The starting design is an 81-residue minibinder of three helices, set against a largely helical SPX domain-containing protein from Oomycota.

Target: MKFGKVLQQSIELSSTDWEHSWVNYKQLKRIIKDCAHVSKHDKLKKEKLEANKLQNGNNDTIRQSPDELNFFRTVRAEMAKITQLFMKEQSRYGVSVAEIDAEFKLVQAELDTNQATKTSIMGGCVSLFKEMLLLENFALINYCGISKVD

Starting binder: DKDEDEGREDYVEELKEIVDKLEKKVEDMKDDDDDDDDDDDELEALEKAVKRAKALLSFFESPDADLDDFFEALLKFFKGM

Modelled complex:
């Protein structure tokens, strides 16, 4: 199965709140194709630029391809976006863990022995565990997408 | 009459379905893509996370596991993220 389909399946499995945070894989692939094409043009352009320097002497030199700079900037922006969502969700899970811990301590101290409370704690643990698995999948798939365009 | 334990089983079954879907997706990633040799470490990390999740799921399915065990397992997983 191609990565683009794996990515779409992962998006569909996950929270719609993450819709805008997934890697823009098509954009990254387009940029890397442009860098490969420009690499051939850049070699020819560098040869022309060297010839023009010998002839004119007043040419601004572009040592790095604008497309290469755009690629690195775009990759960093995508990584920052993915990392920000991961850290935001992980922080939210820390709050949820603390809330479950507080209820768990009441049960341990026998201040709340209601079976409904015990069932709620168990359900909360399993539900939070499910969300954390999906977040790990989010991080992996997105970073795999970035790695593939390298 | 004894419905509260069934709520627990519903959560565990839902988690099992998610783990199974993630595991199948990992297998599909390994099987299909010819040009992904540089992301083996990330795929291996997901495989390890799925194995951890399956071990915890088996633990949650145990009829003798108590609240201490559930919370300890959750906390360990969260700290390992």
């Amino acid at each position: 199965m191609k990565f683009g389909k794996v990515l779409q399946q992962s998006i569909e499995l996950s929270s719609t709140d993450w819709e805008h945070s997934w890697v823009n894989y098509k954009q990254l692939k387009r940029i890397i194709k442009d860098c490969a094409h420009v690499s051939k043009h850049d070699k020819l352009k560098k040869e022309k630029l060297e010839a023009n320097k010998l002839q004119n002497g007043n040419n601004d030199t572009i040592r790095q391809s604008p497309d290469e700079l755009n690629f690195f900037r775009t990759v960093r922006a995508e990584m920052a976006k993915i990392t920000q969502l991961f850290m935001k969700e992980q922080s939210r899970y820390g709050v949820s863990v603390a809330e479950i811990d507080a209820e768990f301590k009441l049960v341990q101290a026998e201040l709340d022995t209601n079976q409904a409370t015990k069932t709620s704690i168990m359900g909360g643990c399993v539900s939070l565990f499910k969300e954390m698995l999906l977040l790990e999948n989010f991080a992996l798939i997105n970073y795999c997408g970035i790695s593939k365009v390298d | 009459d004894k419905d509260e334990d069934e709520g627990r089983e519903d959560y565990v079954e839902e988690l099992k379905e998610i783990v199974d879907k993630l595991e199948k997706k990992v297998e599909d990633m390994k099987d299909d893509d010819d040009d992904d040799d540089d992301d083996d470490d990330e795929l291996e990390a997901l495989e390890k996370a799925v194995k951890r999740a399956k071990a915890l799921l088996s633990f949650f399915e145990s009829p003798d596991a108590d609240l201490d065990d559930f919370f300890e397992a959750l906390l360990k997983f969260f700290k390992g993220m």

The binder's helix 1 runs from the target's Met122 past Lys130 to Val6. Helix 2 lies along the target's Phe129, Leu133 and Leu140, and helix 3 presses leucines and phenylalanines onto a mostly hydrophobic surface that includes Val97, Phe104 and Met132. Every structure and shift in binding described here is a computer prediction rather than a measurement.

## Position 53

What does a hydroxyl added to helix 2 by A53S do? Predicted binding is essentially unchanged. Serine rests on the target's Leu133 just as alanine does, so either small side chain seems to fit. The starting design remains the current lead.

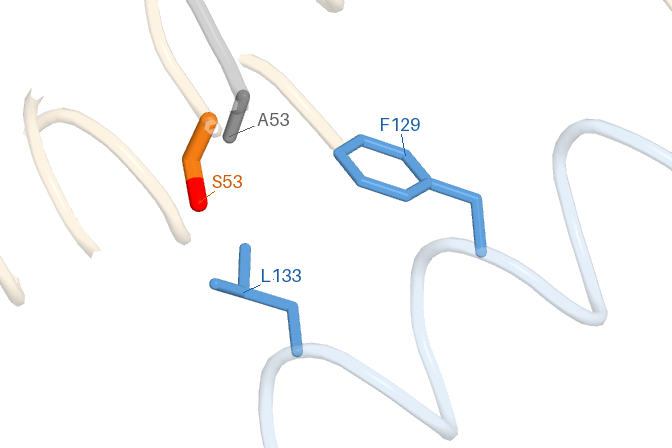
A53S near the target's Phe129 and Leu133, with the old side chain gray, the new one orange and target residues blue. Only one of the repeated predictions is pictured each time, with dashes for its possible hydrogen bonds; the discussion ignores those that don't recur across predictions.

## Positions 8, 19, 33 and 74

How do R8H, V19S, D33E and L74F fare together? The mutant is predicted to bind about as well, and is set aside. His8 keeps arginine's contact with the target's Met122, while positions 19 and 33 hardly engage. Phe74 holds the target's Cys125 and Phe129 but misses Leu128, so its extra bulk reaches nothing new.

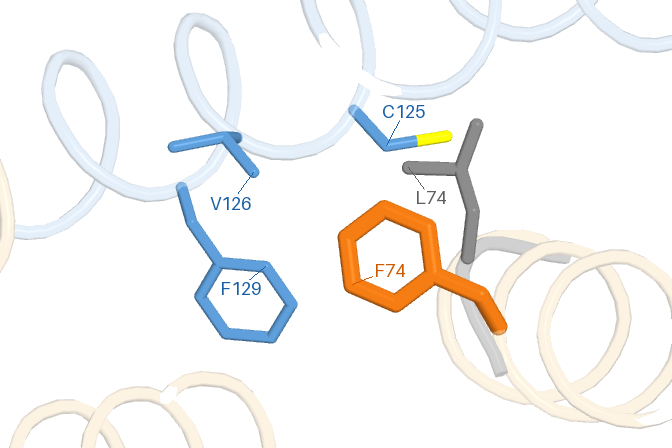
L74F near the target's Cys125, Val126 and Phe129, with the old binder laid onto the new pose.

## Position 25

What happens when K25I swaps a charged side chain in helix 1 for a branched hydrocarbon? The change is predicted to strengthen binding greatly. Lysine lies against the target's Val6 and hydrogen-bonds to Ser10 and Asn137. Isoleucine gives up those bonds to pack against Gln9 and Ser10, and the binder's Leu46 now reaches Asn137. Perhaps the bonds never repay the cost of keeping a long, charged lysine partly out of water. This mutant becomes the current lead.

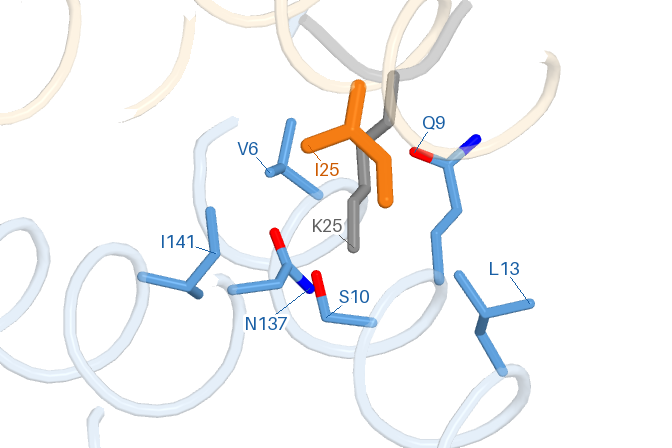
K25I among the target's Val6, Gln9, Ser10 and Asn137.

## Position 67

What follows from putting an acid near the start of helix 3, with L67D? It is predicted to weaken binding, and is dropped. Leucine sits on the target's Phe104 and Ile121, whereas aspartate only grazes Gln115 and Met122. The binder's Leu15 also loses hold of the target's Val126 and Lys130. A short, charged group probably cannot cover this oily patch.

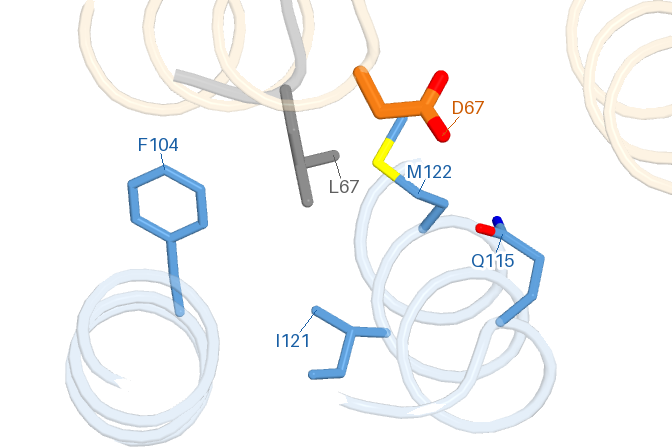
L67D near the target's Phe104, Gln115, Ile121 and Met122.

## Positions 25, 39, 60 and 67

What about I25D, D39V, F60I and L67M in one mutant? Predicted binding holds steady, and the current lead stays. Asp25 touches the target's Val6 and hydrogen-bonds to Gln9. Val39 forfeits a salt bridge to the target's Lys148, Ile60 lets go of Val126, and Met67 moves over to Met122. Effects may cancel, but aspartate's showing suggests that the gain at position 25 owes more to removing lysine than to adding hydrocarbon.

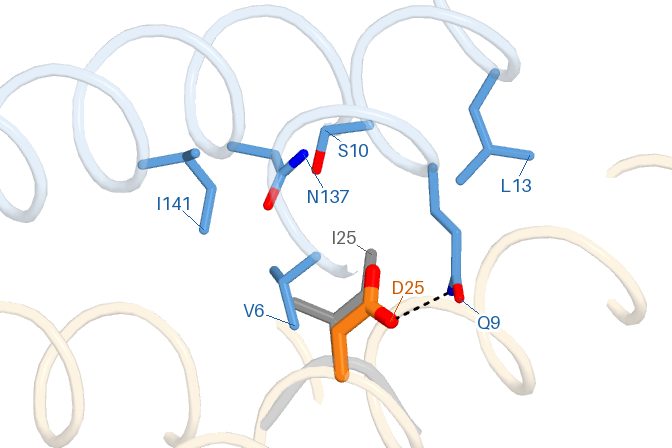
I25D among the target's Val6, Gln9, Ser10 and Asn137.

## Position 1

What does D1N do at the binder's amino terminus? It makes no real difference to predicted binding and is not kept. Neither residue holds on to the target, although a backbone hydrogen bond appears elsewhere, from the binder's Asp31 to the target's Lys2.

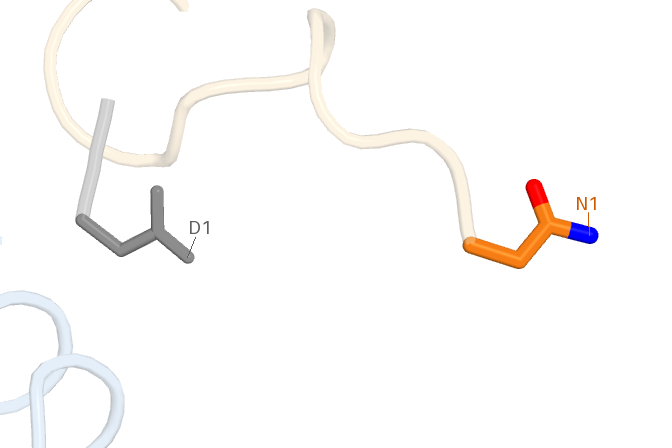
D1N with the old binder laid onto the new pose and no target residue near enough to draw.

## Position 24

And K24N, which removes another lysine from helix 1? Predicted binding stays level, so the current lead stands. Unlike position 25 next door, this one has no lasting contact with the target in either form, which likely explains its indifference.

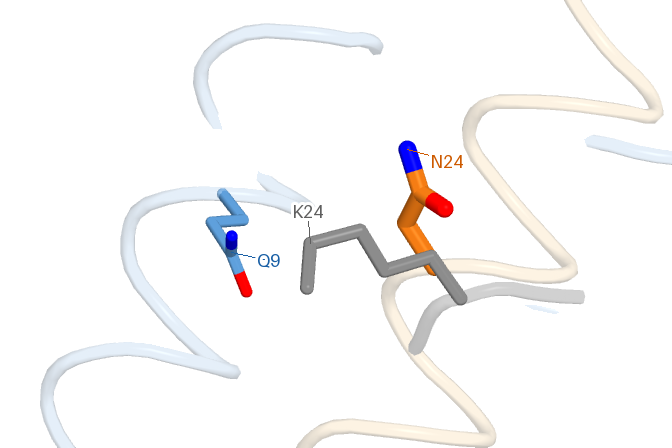
K24N with the target's Gln9.

## Position 67 again

Does the branch point of a side chain matter, as in L67I? The mutant is predicted to bind much as before and is left behind. Isoleucine retains the target's Phe104 and Ile121 and adds Met122. Beside the aspartate result, this suggests that hydrophobic character counts for more here than exact shape.

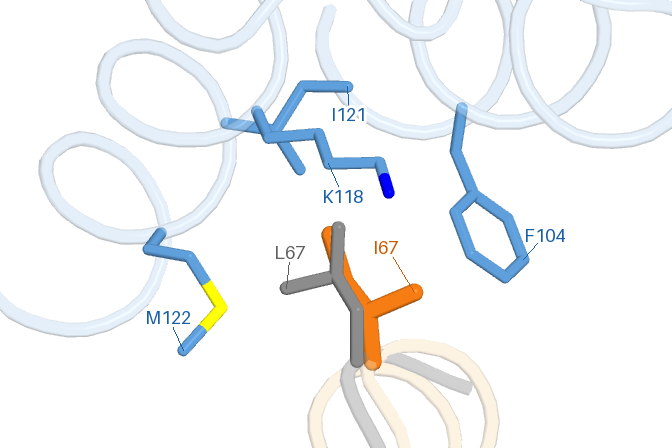
L67I near the target's Phe104, Lys118, Ile121 and Met122.

## Positions 22, 42, 46 and 80

Where do L22M, E42R, L46K and G80Q take the design? Together they are predicted to weaken binding, and none is kept. Met22 retains the target's Leu133 but loses Leu13 and Asn137. Arg42 trades the target's Tyr143 for Ser147, and Gln80 has no steady partner. Lys46 hydrogen-bonds to the target's Asn137 but brings a charge against Leu140 and Ile141. That mismatch is a plausible cost, though it is not tested alone.

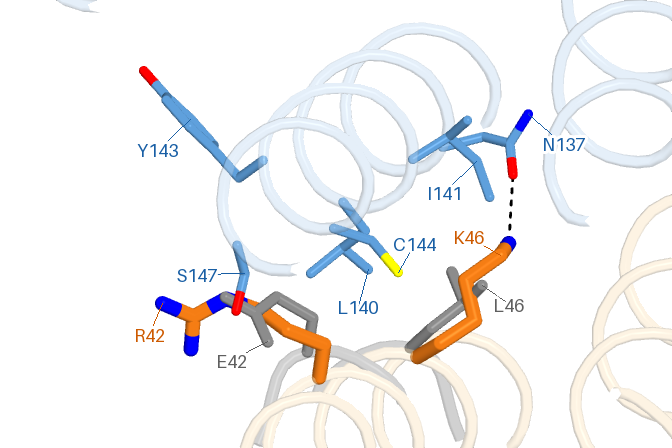
E42R and L46K near the target's Asn137, Leu140, Ile141, Cys144 and Ser147.

## Positions 28, 32, 46 and 71

How does the interface respond to D28F, D32A, L46W and F71V? Predicted binding weakens, and the current lead stays. The binder's Phe71 spans the target's Val97, Ile100, Asp101, Phe104 and Cys125, while valine reaches only Phe104. Ala32 gives up a salt bridge to the target's Lys148, Trp46 exchanges Asn137 for Ile141, and Phe28 stays on Met1. Losing the ring at position 71 may matter most, but the changes cannot be separated.

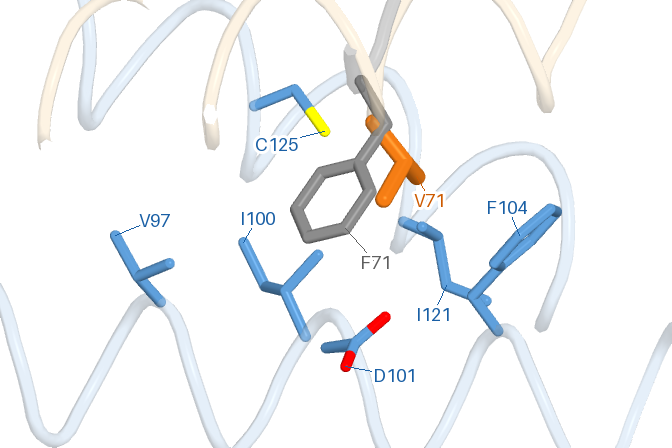
F71V near the target's Val97, Ile100, Asp101, Phe104 and Cys125.

## Positions 14, 39, 70 and 74

What comes of E14Q, D39Q, F70S and L74I? This combination is predicted to weaken binding and is discarded. The glutamines remove salt bridges to the target's Lys130 and Lys148, though Gln14 still hydrogen-bonds to Lys130. In helix 3, Ser70 leaves the target's Met122 and Cys125, and Ile74 keeps Cys125 but loses Leu128, Phe129 and Met132. Either thinner packing or lost charge pairing could be responsible.

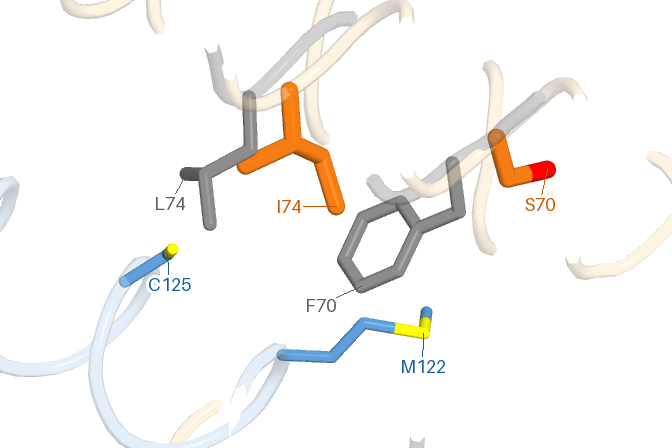
L74I and F70S near the target's Met122 and Cys125, with the old binder laid onto the new pose.

## Position 14

What if E14D shortens an acid in helix 1 by one carbon? Predicted binding hardly moves, and the change is not kept. Glutamate forms a salt bridge with the target's Lys130, while aspartate has no steady contact. That bridge appears dispensable, which shifts suspicion toward the previous mutant's other changes.

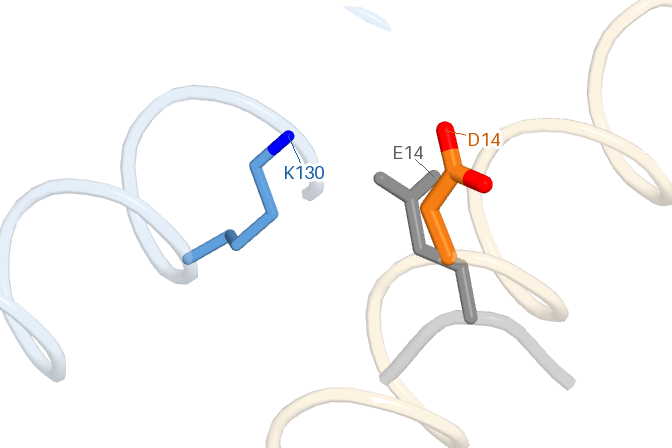
E14D with the target's Lys130.

## Position 29

What is the effect of trimming a side chain late in helix 1, with M29A? It is predicted to strengthen binding, giving a new current lead. Methionine lies on the target's Val6 and Ile141. Alanine touches Met1 instead, and the binder's Leu46 shifts from the target's Asn137 onto Ile141. The smaller residue may leave room for its neighbours to settle.

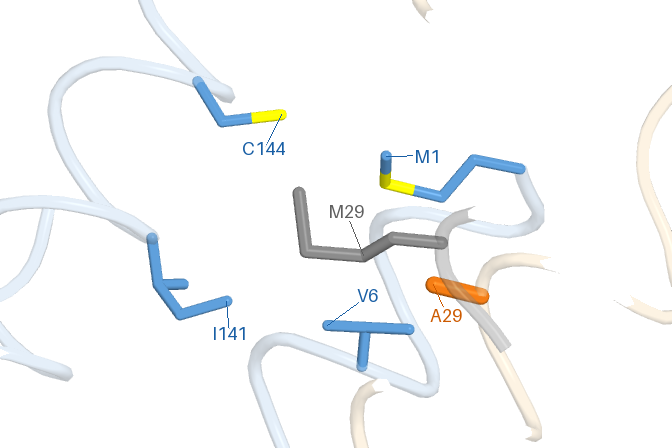
M29A near the target's Met1, Val6, Ile141 and Cys144.

## Positions 29, 60, 67 and 74

How do A29L, F60M, L67K and L74F play out? They are predicted to weaken binding sharply, and all are dropped. The binder shifts its pose. Leu29 meets the target's Phe3 and Leu140, while the binder's Leu46 loses Ile141. Met60 moves from the target's Phe129 to Met122 and Val126, Lys67 abandons Phe104 and Ile121, and Phe74 gains Ile100 but loses Leu128 and Met132. Since Phe74 is tolerated in an earlier mutant, charge at 67 and bulk at 29 are likelier suspects, though neither is isolated here.

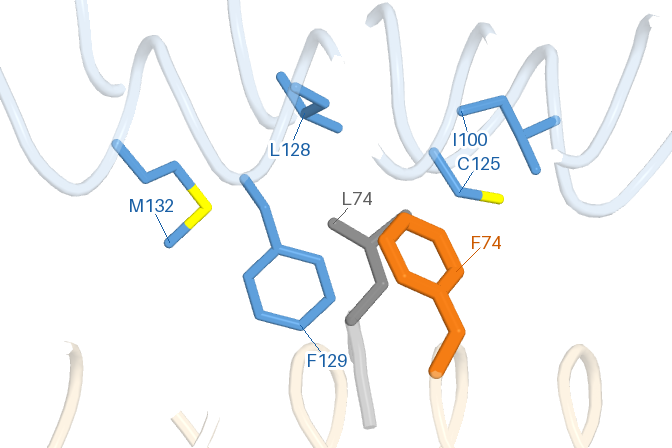
L74F near the target's Ile100, Cys125, Leu128, Phe129 and Met132.

## Positions 11, 60, 78 and 80

What do Y11F, F60L, F78M and G80E add up to? Predicted binding is about the same, so the current lead holds. The pose shifts, with Met78 leaving the target's Gln90, Tyr93 and Gly94 for Cys125, Leu128 and Phe129. Phe11 adds the target's Met122, while Leu60 and Glu80 have no stable partner. New hydrophobic contacts may offset those lost.

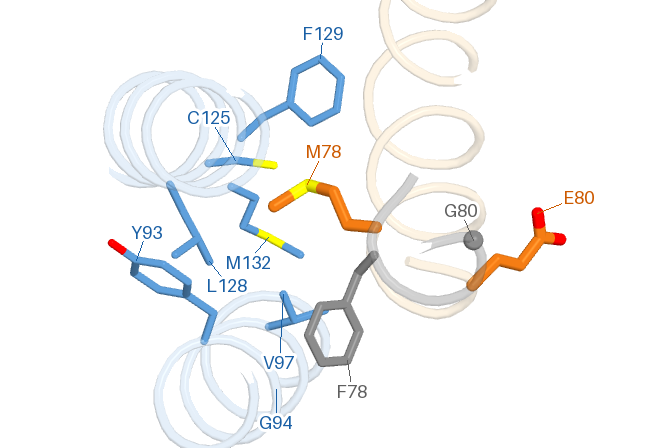
F78M and G80E near the target's Tyr93, Val97, Cys125, Phe129 and Met132.

## Position 11

And Y11F on its own? Removing the hydroxyl is predicted to weaken binding, so tyrosine stays. Phenylalanine keeps the target's Gly123 and Val126 and even adds Thr119 and Met122, although the binder's Ala29 loses the target's Met1. These contacts do not explain the drop. The accompanying changes may mask it in the previous mutant.

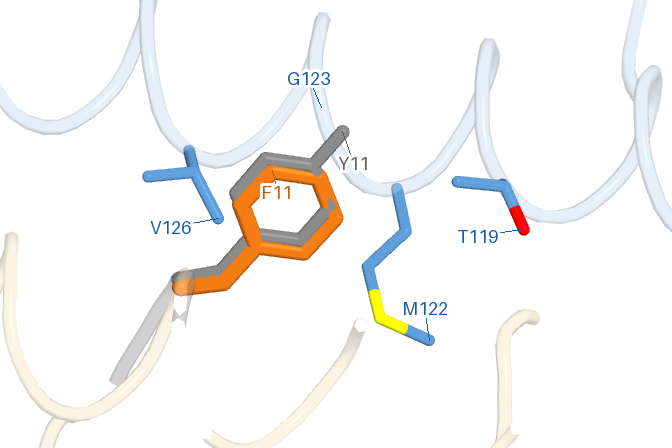
Y11F near the target's Thr119, Met122, Gly123 and Val126.

## Positions 42, 70, 75 and 77

What results from E42H, F70Y, L75M and F77L? The set is predicted to strengthen binding and becomes the current lead. His42 keeps the hydrogen bond to the target's Ser147 and now packs against it too. Tyr70 extends from the target's Met122 to Cys125 and Val126, and Met75 rests on Val97, which leucine only brushes. Leu77 preserves phenylalanine's contacts with the target's Phe129, Met132 and Leu133. Fuller packing plausibly outweighs a lost salt bridge between the binder's Arg52 and the target's Glu136, but no single change can claim the gain.

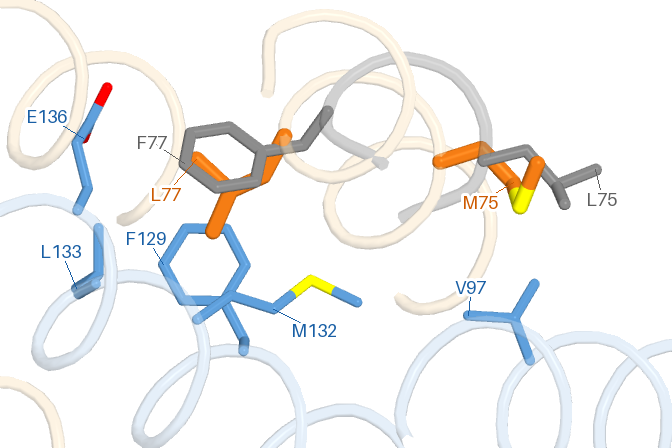
F77L and L75M near the target's Val97, Phe129, Met132, Leu133 and Glu136.

## What the target wants

The best design carries K25I, M29A, E42H, F70Y, L75M and F77L. It is predicted to bind far more strongly than the start, with a confidently modelled interface.

Final binder: DKDEDEGREDYVEELKEIVDKLEKIVEDAKDDDDDDDDDDDHLEALEKAVKRAKALLSFFESPDADLDDYFEALMKLFKGM

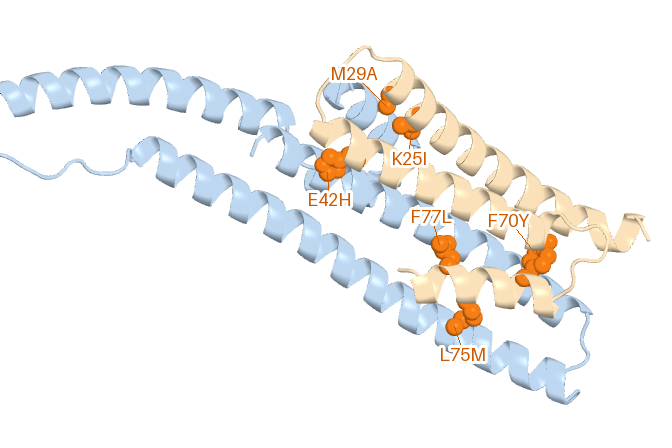
The whole final complex, target pale blue and binder pale orange, with side chains that differ from the start as orange spheres.

The predictions favor broad hydrophobic cover from the binder's helix 3: leucine or isoleucine at 67 on the target's Phe104 and Ile121, aromatic rings at 70 and 71, leucine at 74, and nonpolar residues at 75, 77 and 78 over the target's Val97, Phe129 and Met132. In helix 1 they favor tyrosine at 11, isoleucine over lysine at 25, and a small residue at 29. In helix 2, leucine at 46 suits the target's Leu140 and Ile141, and histidine at 42 sits well against Ser147. Binder positions 1, 14, 24 and 53 accept the conservative swaps tried.

The clearest things to avoid are lysine at 25, charge at 67 and phenylalanine alone at 11. Less certainly, because these changes come only in groups, the predictions also argue against lysine or tryptophan at 46 and against shrinking the rings at 70 and 71.